A Small Helical Binder for Teneurin-2, Change by Change

The target, annotated as teneurin-2 from Salmonella enterica, had this sequence: MLQHRYDVQGNRTETQMPDGRTLRYLYYGSGHLQQINLGRDVISEFTRDHLHREVQRSQGRLDTRRMYDRTGRLTRKLTCKGMRGVVPETFIDREYAYSGQDELLKKRHSRQGVTDYFYDTTGRITACRNEAYLDSWQYDAAANLLDRRQGETAQAGAGSVVPFNRITSYRGLHYRYDEYGRVVGKAGP

The starting binder, three helices in 66 residues, had this one: DEEFDEVLEIYLEFLADEMDMTQQEIIEAITTFLEVYSEFKESGGSKEELEEKFYDKIEEFIRRNQ

Computed backbone of the complex, before any changes:
Amino acid sequence: MLQHRYDVQGNRTETQMPDGRTLRYLYYGSGHLQQINLGRDVISEFTRDHLHREVQRSQGRLDTRRMYDRTGRLTRKLTCKGMRGVVPETFIDREYAYSGQDELLKKRHSRQGVTDYFYDTTGRITACRNEAYLDSWQYDAAANLLDRRQGETAQAGAGSVVPFNRITSYRGLHYRYDEYGRVVGKAGP
Amino acid sequence: DEEFDEVLEIYLEFLADEMDMTQQEIIEAITTFLEVYSEFKESGGSKEELEEKFYDKIEEFIRRNQ
């Protein structure tokens, strides 16, 4: 069982492991996480800009950089793997593009390819398309996903209810969702 | 400890792929992985059981953050 300690601001400062090792969390300023240590090893280290946004994270052999546009939206996460002092190789590279309404339009992932996101005129997501999958959502006029569209629009278009269990993959696993967005199942590829 | 190093690598690769996490979510993810690892060491389970438990936790994080 893990035991935790906190400072007067409520920041978690320590976690005591049953095996005698201590996880320590170091902060600066008003509580910006800077470092996570396990015993004498630094397992995560964070570098932040003057707005305290994460711009770099070191975790073992991994070095992740985060880039923001002028409005503060994340536009890129670049993770490289290798030892410091040797030219690191790209491990994962993700780029993000946004609409003028701050909607995520596109994510480019160096391993998973490009994902496009589509929205209705009210800003609700209607589709998420990738080479490996397509997820879609339908809404009635009252923003309900179920029942009302079935009863009211069954004759008008047959598409009033969200007819799909979404499948979203992670590392070859596929997830199914109910009408409330909760995971209700998984399957291998 | 090779098992710990492998578990930590899985965790670090997950964080490299993760959705945007607040610093509180990062702390919770680390403590969750360590809690699972501690239970594994007490129970004496297989490496495959440990990996499955970690992937189950990753799925839980994905579900919460969608």

The site lay mostly on the target's strands. The binder's first helix faced a charged stretch including target Arg57, Lys81 and Arg94, its second lay on a greasier patch around target Leu23, Leu33 and Phe46, and its third touched the edge. All structures and binding effects here were model predictions, and experiments might show otherwise.

The first mutant had valine in place of Phe4, which packed on target Leu38, and leucine in place of Gln66, which grazed target Tyr177. When these were introduced, the predicted complex was far weaker than the starting one. The model could not place this binder reliably, leaving the responsible change unknown.

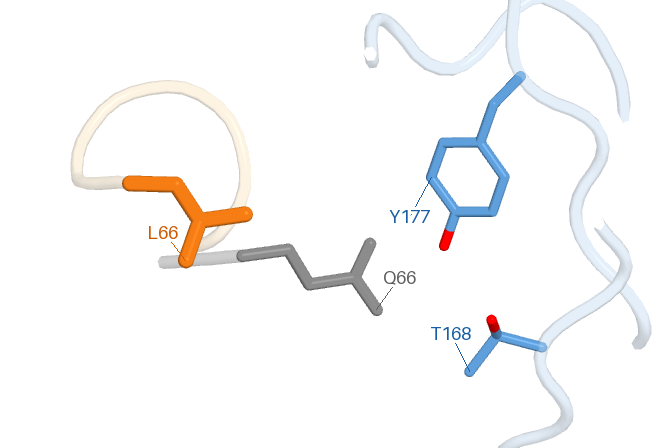
Leucine in place of Gln66, overlaid on the earlier pose near target Thr168 and Tyr177, with the old side chain gray, the new orange and target residues blue. Only one of the repeated predictions is pictured each time, with dashes for its possible hydrogen bonds; a bond that most other predictions lack is treated as absent in the text.

Next came phenylalanine in place of Leu15, which brushed target Arg57 and Gln59, and histidine in place of Asp20, which formed a salt bridge with target Arg66. With this pair, the modelled complex seemed far more loosely bound, and again no dependable pose emerged. Added bulk or lost charge could have been the cause.

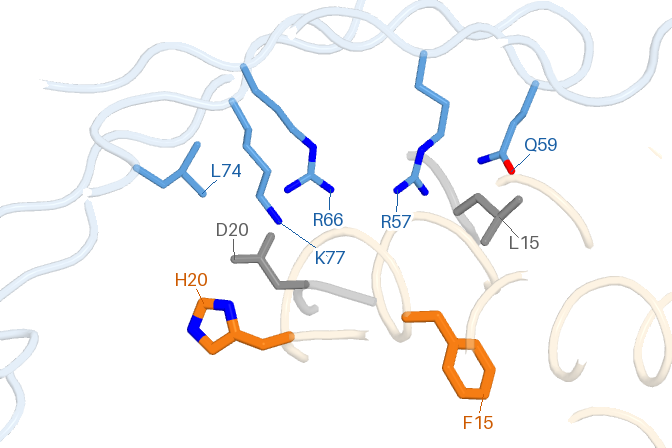
Phenylalanine in place of Leu15 and histidine in place of Asp20, near target Arg57, Gln59 and Arg66.

Then came threonine in place of Ile30, which packed on target Leu23 and Ile36. The binder carrying it was predicted to outperform the starting design, and it became the running best. Thr30 kept only the Leu23 contact, while binder Phe4 gained packing on target Arg21. Perhaps a smaller side chain let the helices settle more comfortably, though the local contacts alone did not explain the gain.

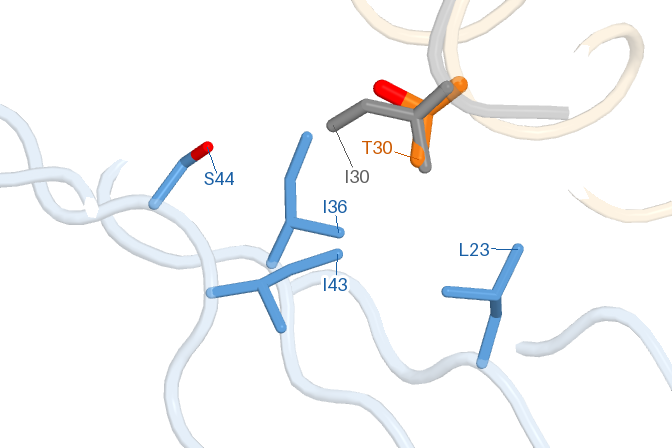
Threonine in place of Ile30, near target Leu23 and Ile36.

On that background, a mutant had threonine in place of Ile10, which skimmed target Tyr170 and Arg171, and histidine in place of Phe14, which packed on that tyrosine. When both were introduced, the computed complex was weaker. Neither new residue held a steady contact, and binder Leu15 lost its packing on target Gln59. Making this side of the first helix more polar may have loosened it.

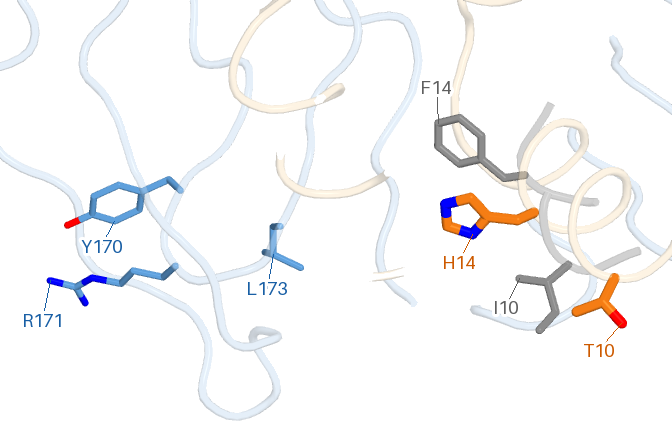
Threonine in place of Ile10 and histidine in place of Phe14, near target Tyr170 and Arg171.

Another mutant had leucine in place of Ala16, whose backbone hydrogen-bonded to target Arg94. With leucine there, the predicted complex seemed much more loosely bound. The hydrogen bond survived and Leu16 packed on target Leu62, but binder Phe4 lost target Arg21. The larger side chain probably disturbed how the helix sat, at a cost the extra contact could not repay.

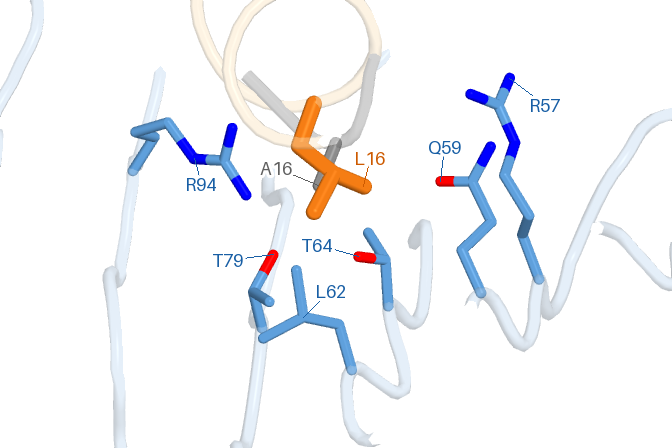
Leucine in place of Ala16, near target Leu62 and Arg94.

Next were serine in place of Phe4, which rested on target Arg21 and Leu38, and glutamine in place of Glu13, which packed on target Leu62 and Phe91 and paired with target Lys81. This binder was predicted to underperform the running best. Ser4 held no steady contact, and Gln13 only grazed target Phe91 and Ile92. The pose shifted, and binder Glu9 lost a salt bridge to target Arg61. The missing ring, the missing charge or both could have mattered.

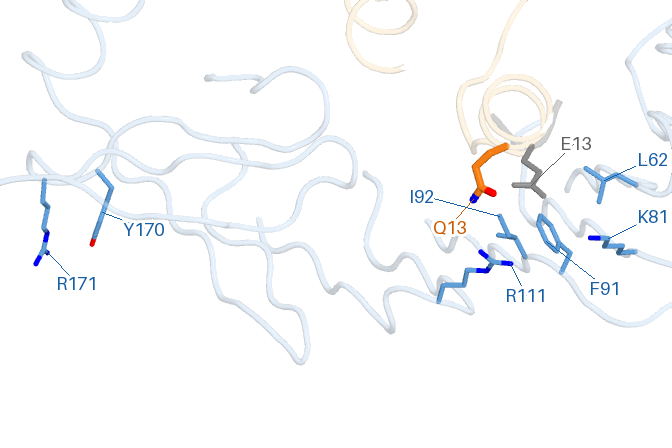
Glutamine in place of Glu13, near target Lys81, Phe91 and Ile92.

The following change was glutamate in place of Gln23, which hydrogen-bonded to target Arg48 and the backbone of target Gly31 and Leu33, and packed on that leucine. When it was introduced, the modelled complex was far weaker. Glu23 formed a salt bridge with Arg48, packed on target His32 and kept both Leu33 contacts, but lost the bond to Gly31. Glutamine's amide can donate a hydrogen bond to a backbone carbonyl and a carboxylate cannot, which likely outweighed the new charge pair.

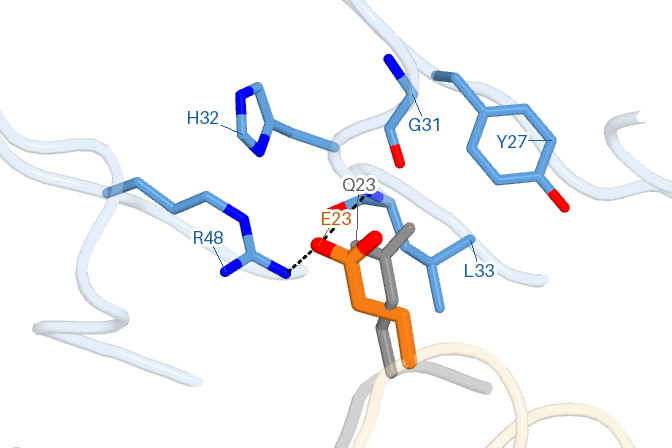
Glutamate in place of Gln23, near target Gly31, Leu33 and Arg48.

Then came glycine in place of Ala16, with its backbone bond to target Arg94, and serine in place of Asn65, which had no steady target contact. With these changes, the computed complex seemed far more loosely bound. Gly16 lost that bond and only brushed target Arg57, Gln59 and Lys77, while Ser65 stayed clear. Binder Phe4 also lost target Arg21, and binder Leu15 lost target Gln59. Glycine tends to destabilize helices, making it the likelier cause, though it was not tested alone.

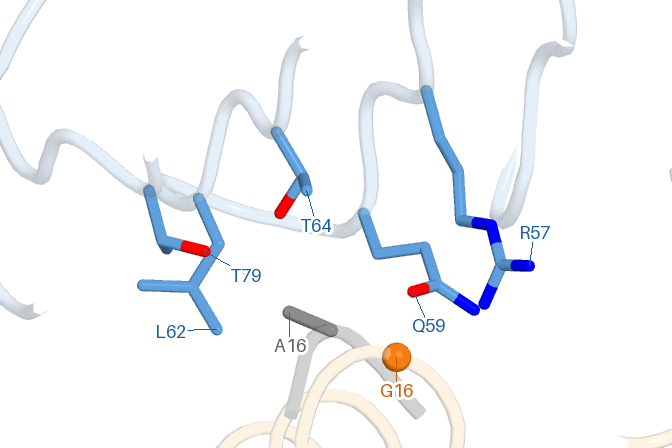
Glycine in place of Ala16, near target Arg57 and Gln59.

The next mutant had lysine in place of Glu18, a loop residue in glancing contact with target Lys77. It was predicted to fall far short of the running best. Lys18 found no steady partner, and the pose shifted. A positive charge was probably repelled by this basic region, so even a lightly touching residue could matter.

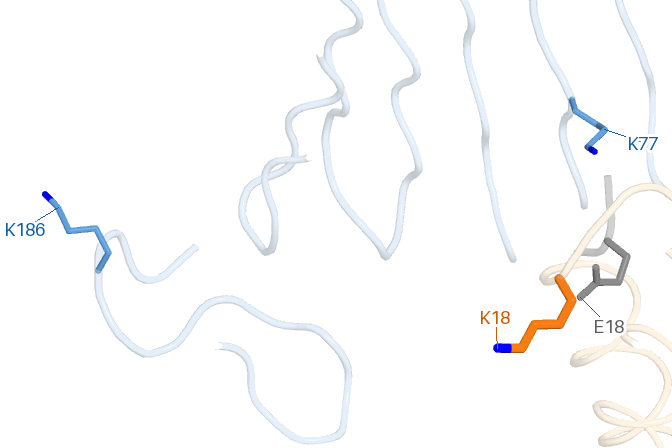
Lysine in place of Glu18, near target Lys77 and Lys186.

Another had glutamate in place of Thr31, which packed on target Thr15, and methionine in place of Ile62, which made no steady target contact. When they were introduced, the predicted complex was tighter, and this became the running best, with Thr30 retained. Glu31 kept its packing, formed a salt bridge with target Arg12 and hydrogen-bonded to target Thr15 and Tyr25, while binder Ile27 lost its packing on Arg12. Met62 stayed off the target. The new polar network was a plausible explanation, but the two changes were not separated.

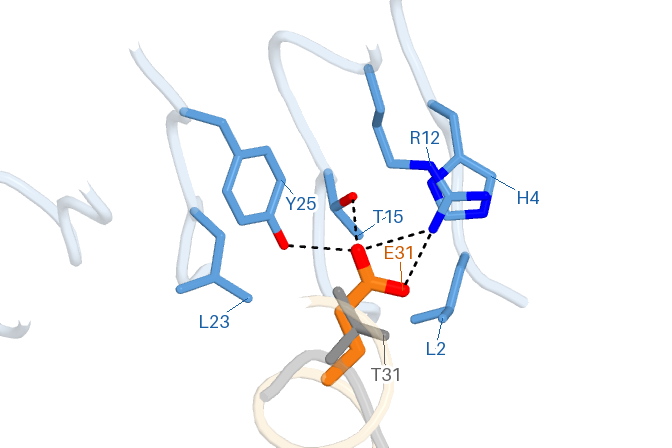
Glutamate in place of Thr31, near target Arg12, Thr15 and Tyr25.

From there came methionine in place of Ile27, which packed on target Tyr25 and Leu33. With it, the modelled complex seemed about as tightly bound, and the change was not kept. Met27 held both contacts and reached target Arg12, while binder Asp20 lost a salt bridge to target Lys77. Either hydrophobic side chain apparently suited this patch.

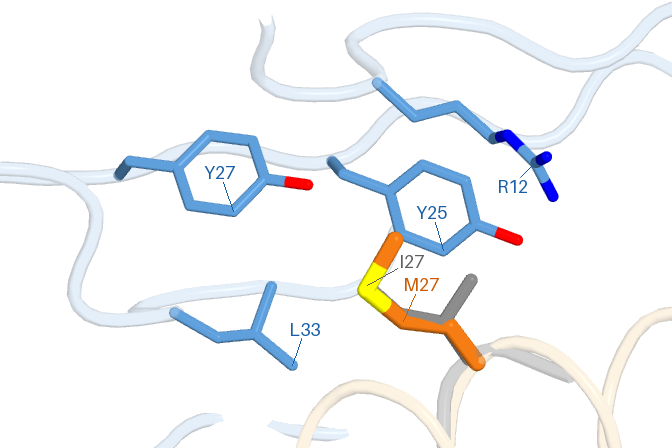
Methionine in place of Ile27, near target Arg12, Tyr25 and Leu33.

Then there was tyrosine in place of Glu13, which paired with target Lys81 and lay against target Leu62 and Phe91. This binder was predicted to bind less well than the running best. Tyr13 kept only Phe91, and the pose shifted, with binder Asp17 losing target Ile92 and binder Asp20 losing target Lys77. Together with the earlier glutamine, this suggested that the negative charge helped position the helix.

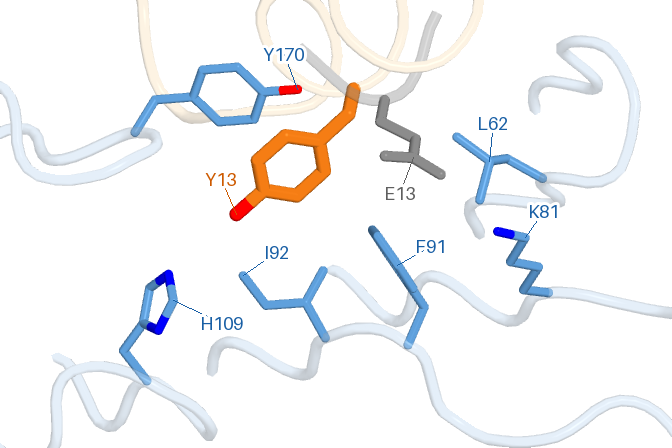
Tyrosine in place of Glu13, near target Leu62, Lys81 and Phe91.

The next pair was glutamate in place of Ala16, backbone-bonded to target Arg94, and leucine in place of Ile26, which packed on target Phe46. When these were introduced, the computed complex was weaker. Glu16 formed salt bridges with target Arg57, Arg66 and Lys77, and its backbone bond moved to Lys77. Leu26 added target Ile36, and binder Leu8 reached target Ile43. However, binder Phe4 lost target Arg21 and binder Asp20 lost Lys77. Glu16 may have displaced existing contacts, although Leu26 could have shared the blame.

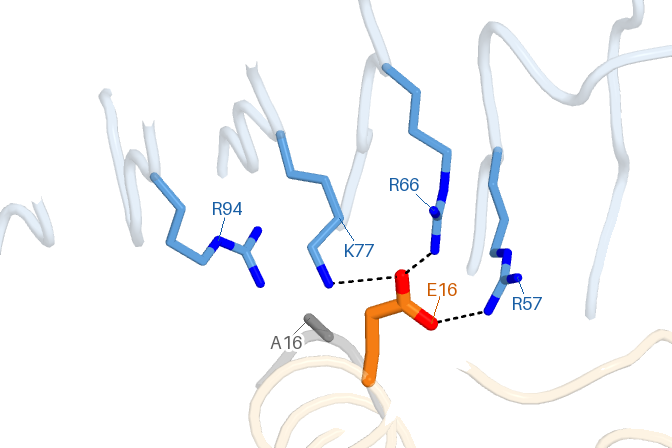
Glutamate in place of Ala16, with the old binder overlaid on the new pose, near target Arg57, Arg66, Lys77 and Arg94.

Another change was histidine in place of Leu15, which packed on target Gln59 and hydrogen-bonded through its backbone to target Arg57. With histidine, the predicted complex seemed more loosely bound. His15 held neither contact. As the earlier phenylalanine had hinted, a rigid ring may have fitted this spot less well than leucine.

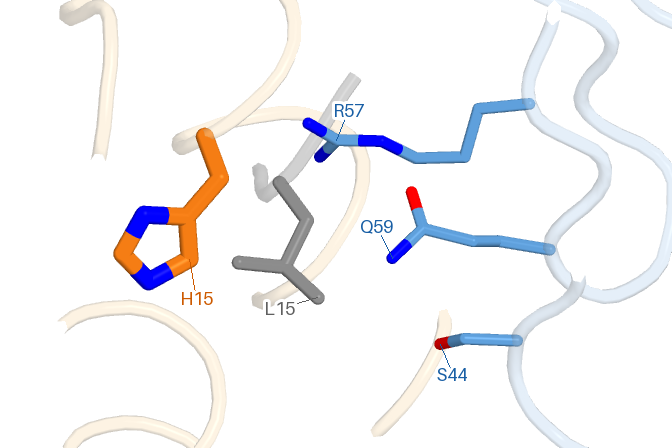
Histidine in place of Leu15, near target Arg57 and Gln59.

Next was phenylalanine in place of Glu31, which bonded with target Arg12, Thr15 and Tyr25. The binder carrying it was predicted to underperform the running best by a wide margin. Phe31 packed on target Leu2, His4 and Thr15 but made none of the polar bonds, and binder Asp20 lost target Lys77. This single change supported the inference that the carboxylate's network was worth more here than hydrophobic bulk.

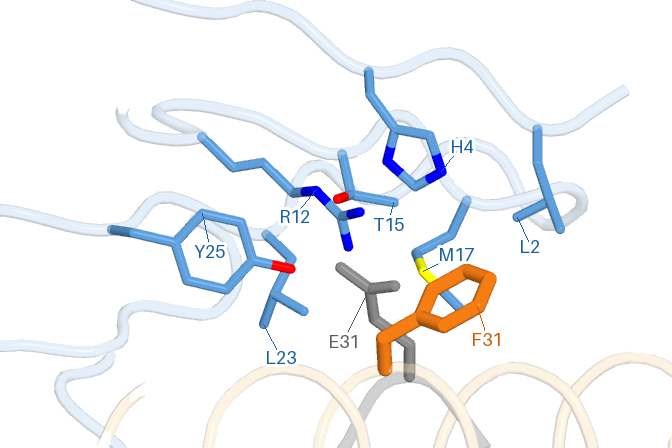
Phenylalanine in place of Glu31, near target Leu2, His4, Arg12, Thr15 and Tyr25.

A further mutant had serine in place of Leu12, which packed on and backbone-bonded to target Gln59, and methionine in place of Ile27, which lay on target Tyr25 and Leu33. When both were introduced, the modelled complex was essentially no different, and neither was kept. Ser12 retained the packing without the bond. Met27 traded Leu33 for target Arg12 and added a backbone bond to Tyr25. Binder Glu28 also paired with Arg12, and binder Glu31 packed on target Leu23. Since methionine alone had made little difference, position 12 appeared fairly tolerant too.

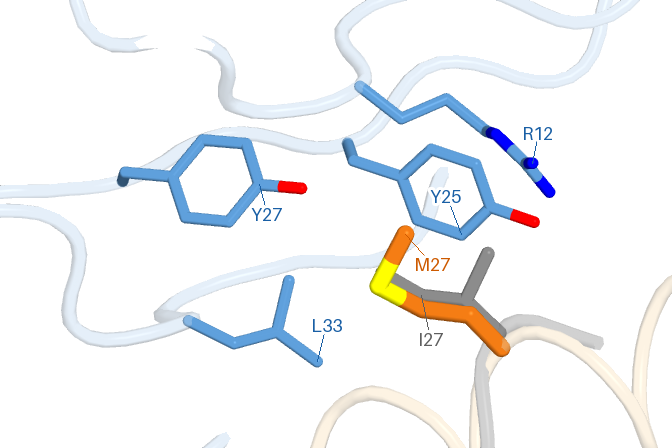
Methionine in place of Ile27, near target Arg12, Tyr25 and Leu33.

Then came proline in place of Gln23, which bonded to the backbone of target Gly31 and Leu33, and arginine in place of Tyr55, which packed on target Lys186. With these, the computed complex seemed far more loosely bound. Pro23 only packed on Leu33, and Arg55 held no steady contact. Losing the amide's bonds echoed the earlier glutamate, but arginine near a target lysine may also have hurt.

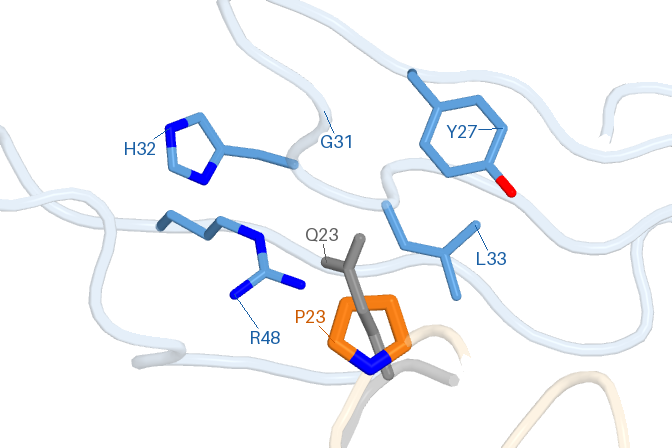
Proline in place of Gln23, near target Gly31 and Leu33.

The best design overall therefore carried threonine in place of Ile30, glutamate in place of Thr31 and methionine in place of Ile62. It was predicted to bind far better than the start, with a confidently modelled interface.

Its sequence was: DEEFDEVLEIYLEFLADEMDMTQQEIIEATETFLEVYSEFKESGGSKEELEEKFYDKIEEFMRRNQ

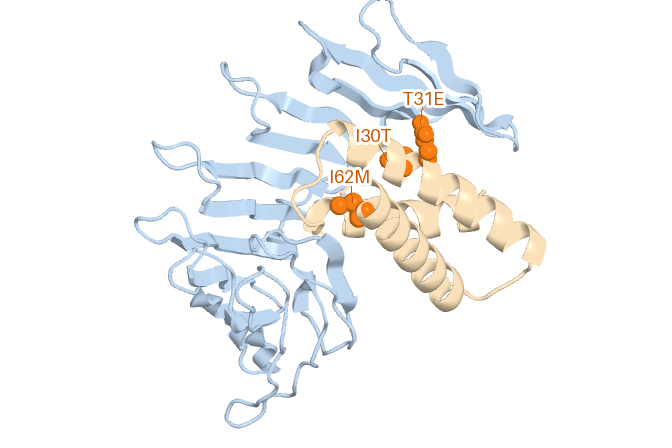
The whole final complex, with the target pale blue, the binder pale orange and the changed side chains as orange spheres.

So what did this target want? Along the binder's first helix and following loop, the predictions favored acids facing the target's basic residues: Glu13 at target Lys81, Glu18 near target Lys77 and, less directly tested, Asp20 at target Arg66 and Lys77. They favored a small, helix-forming alanine at binder position 16 and leucine at 15. Binder Phe4, Ile10 and Phe14 seemed worth keeping hydrophobic, though they were changed only in pairs.

On the second helix, the predictions favored an amide at binder position 23 to meet the target's backbone, threonine over isoleucine at 30, and glutamate at 31 to engage target Arg12, Thr15 and Tyr25. Position 27 accepted isoleucine or methionine. They argued against a positive charge at 18, bulk or glycine at 16, rings at 13, 15 or 31, and trading the backbone hydrogen bonding of Gln23 for a salt bridge.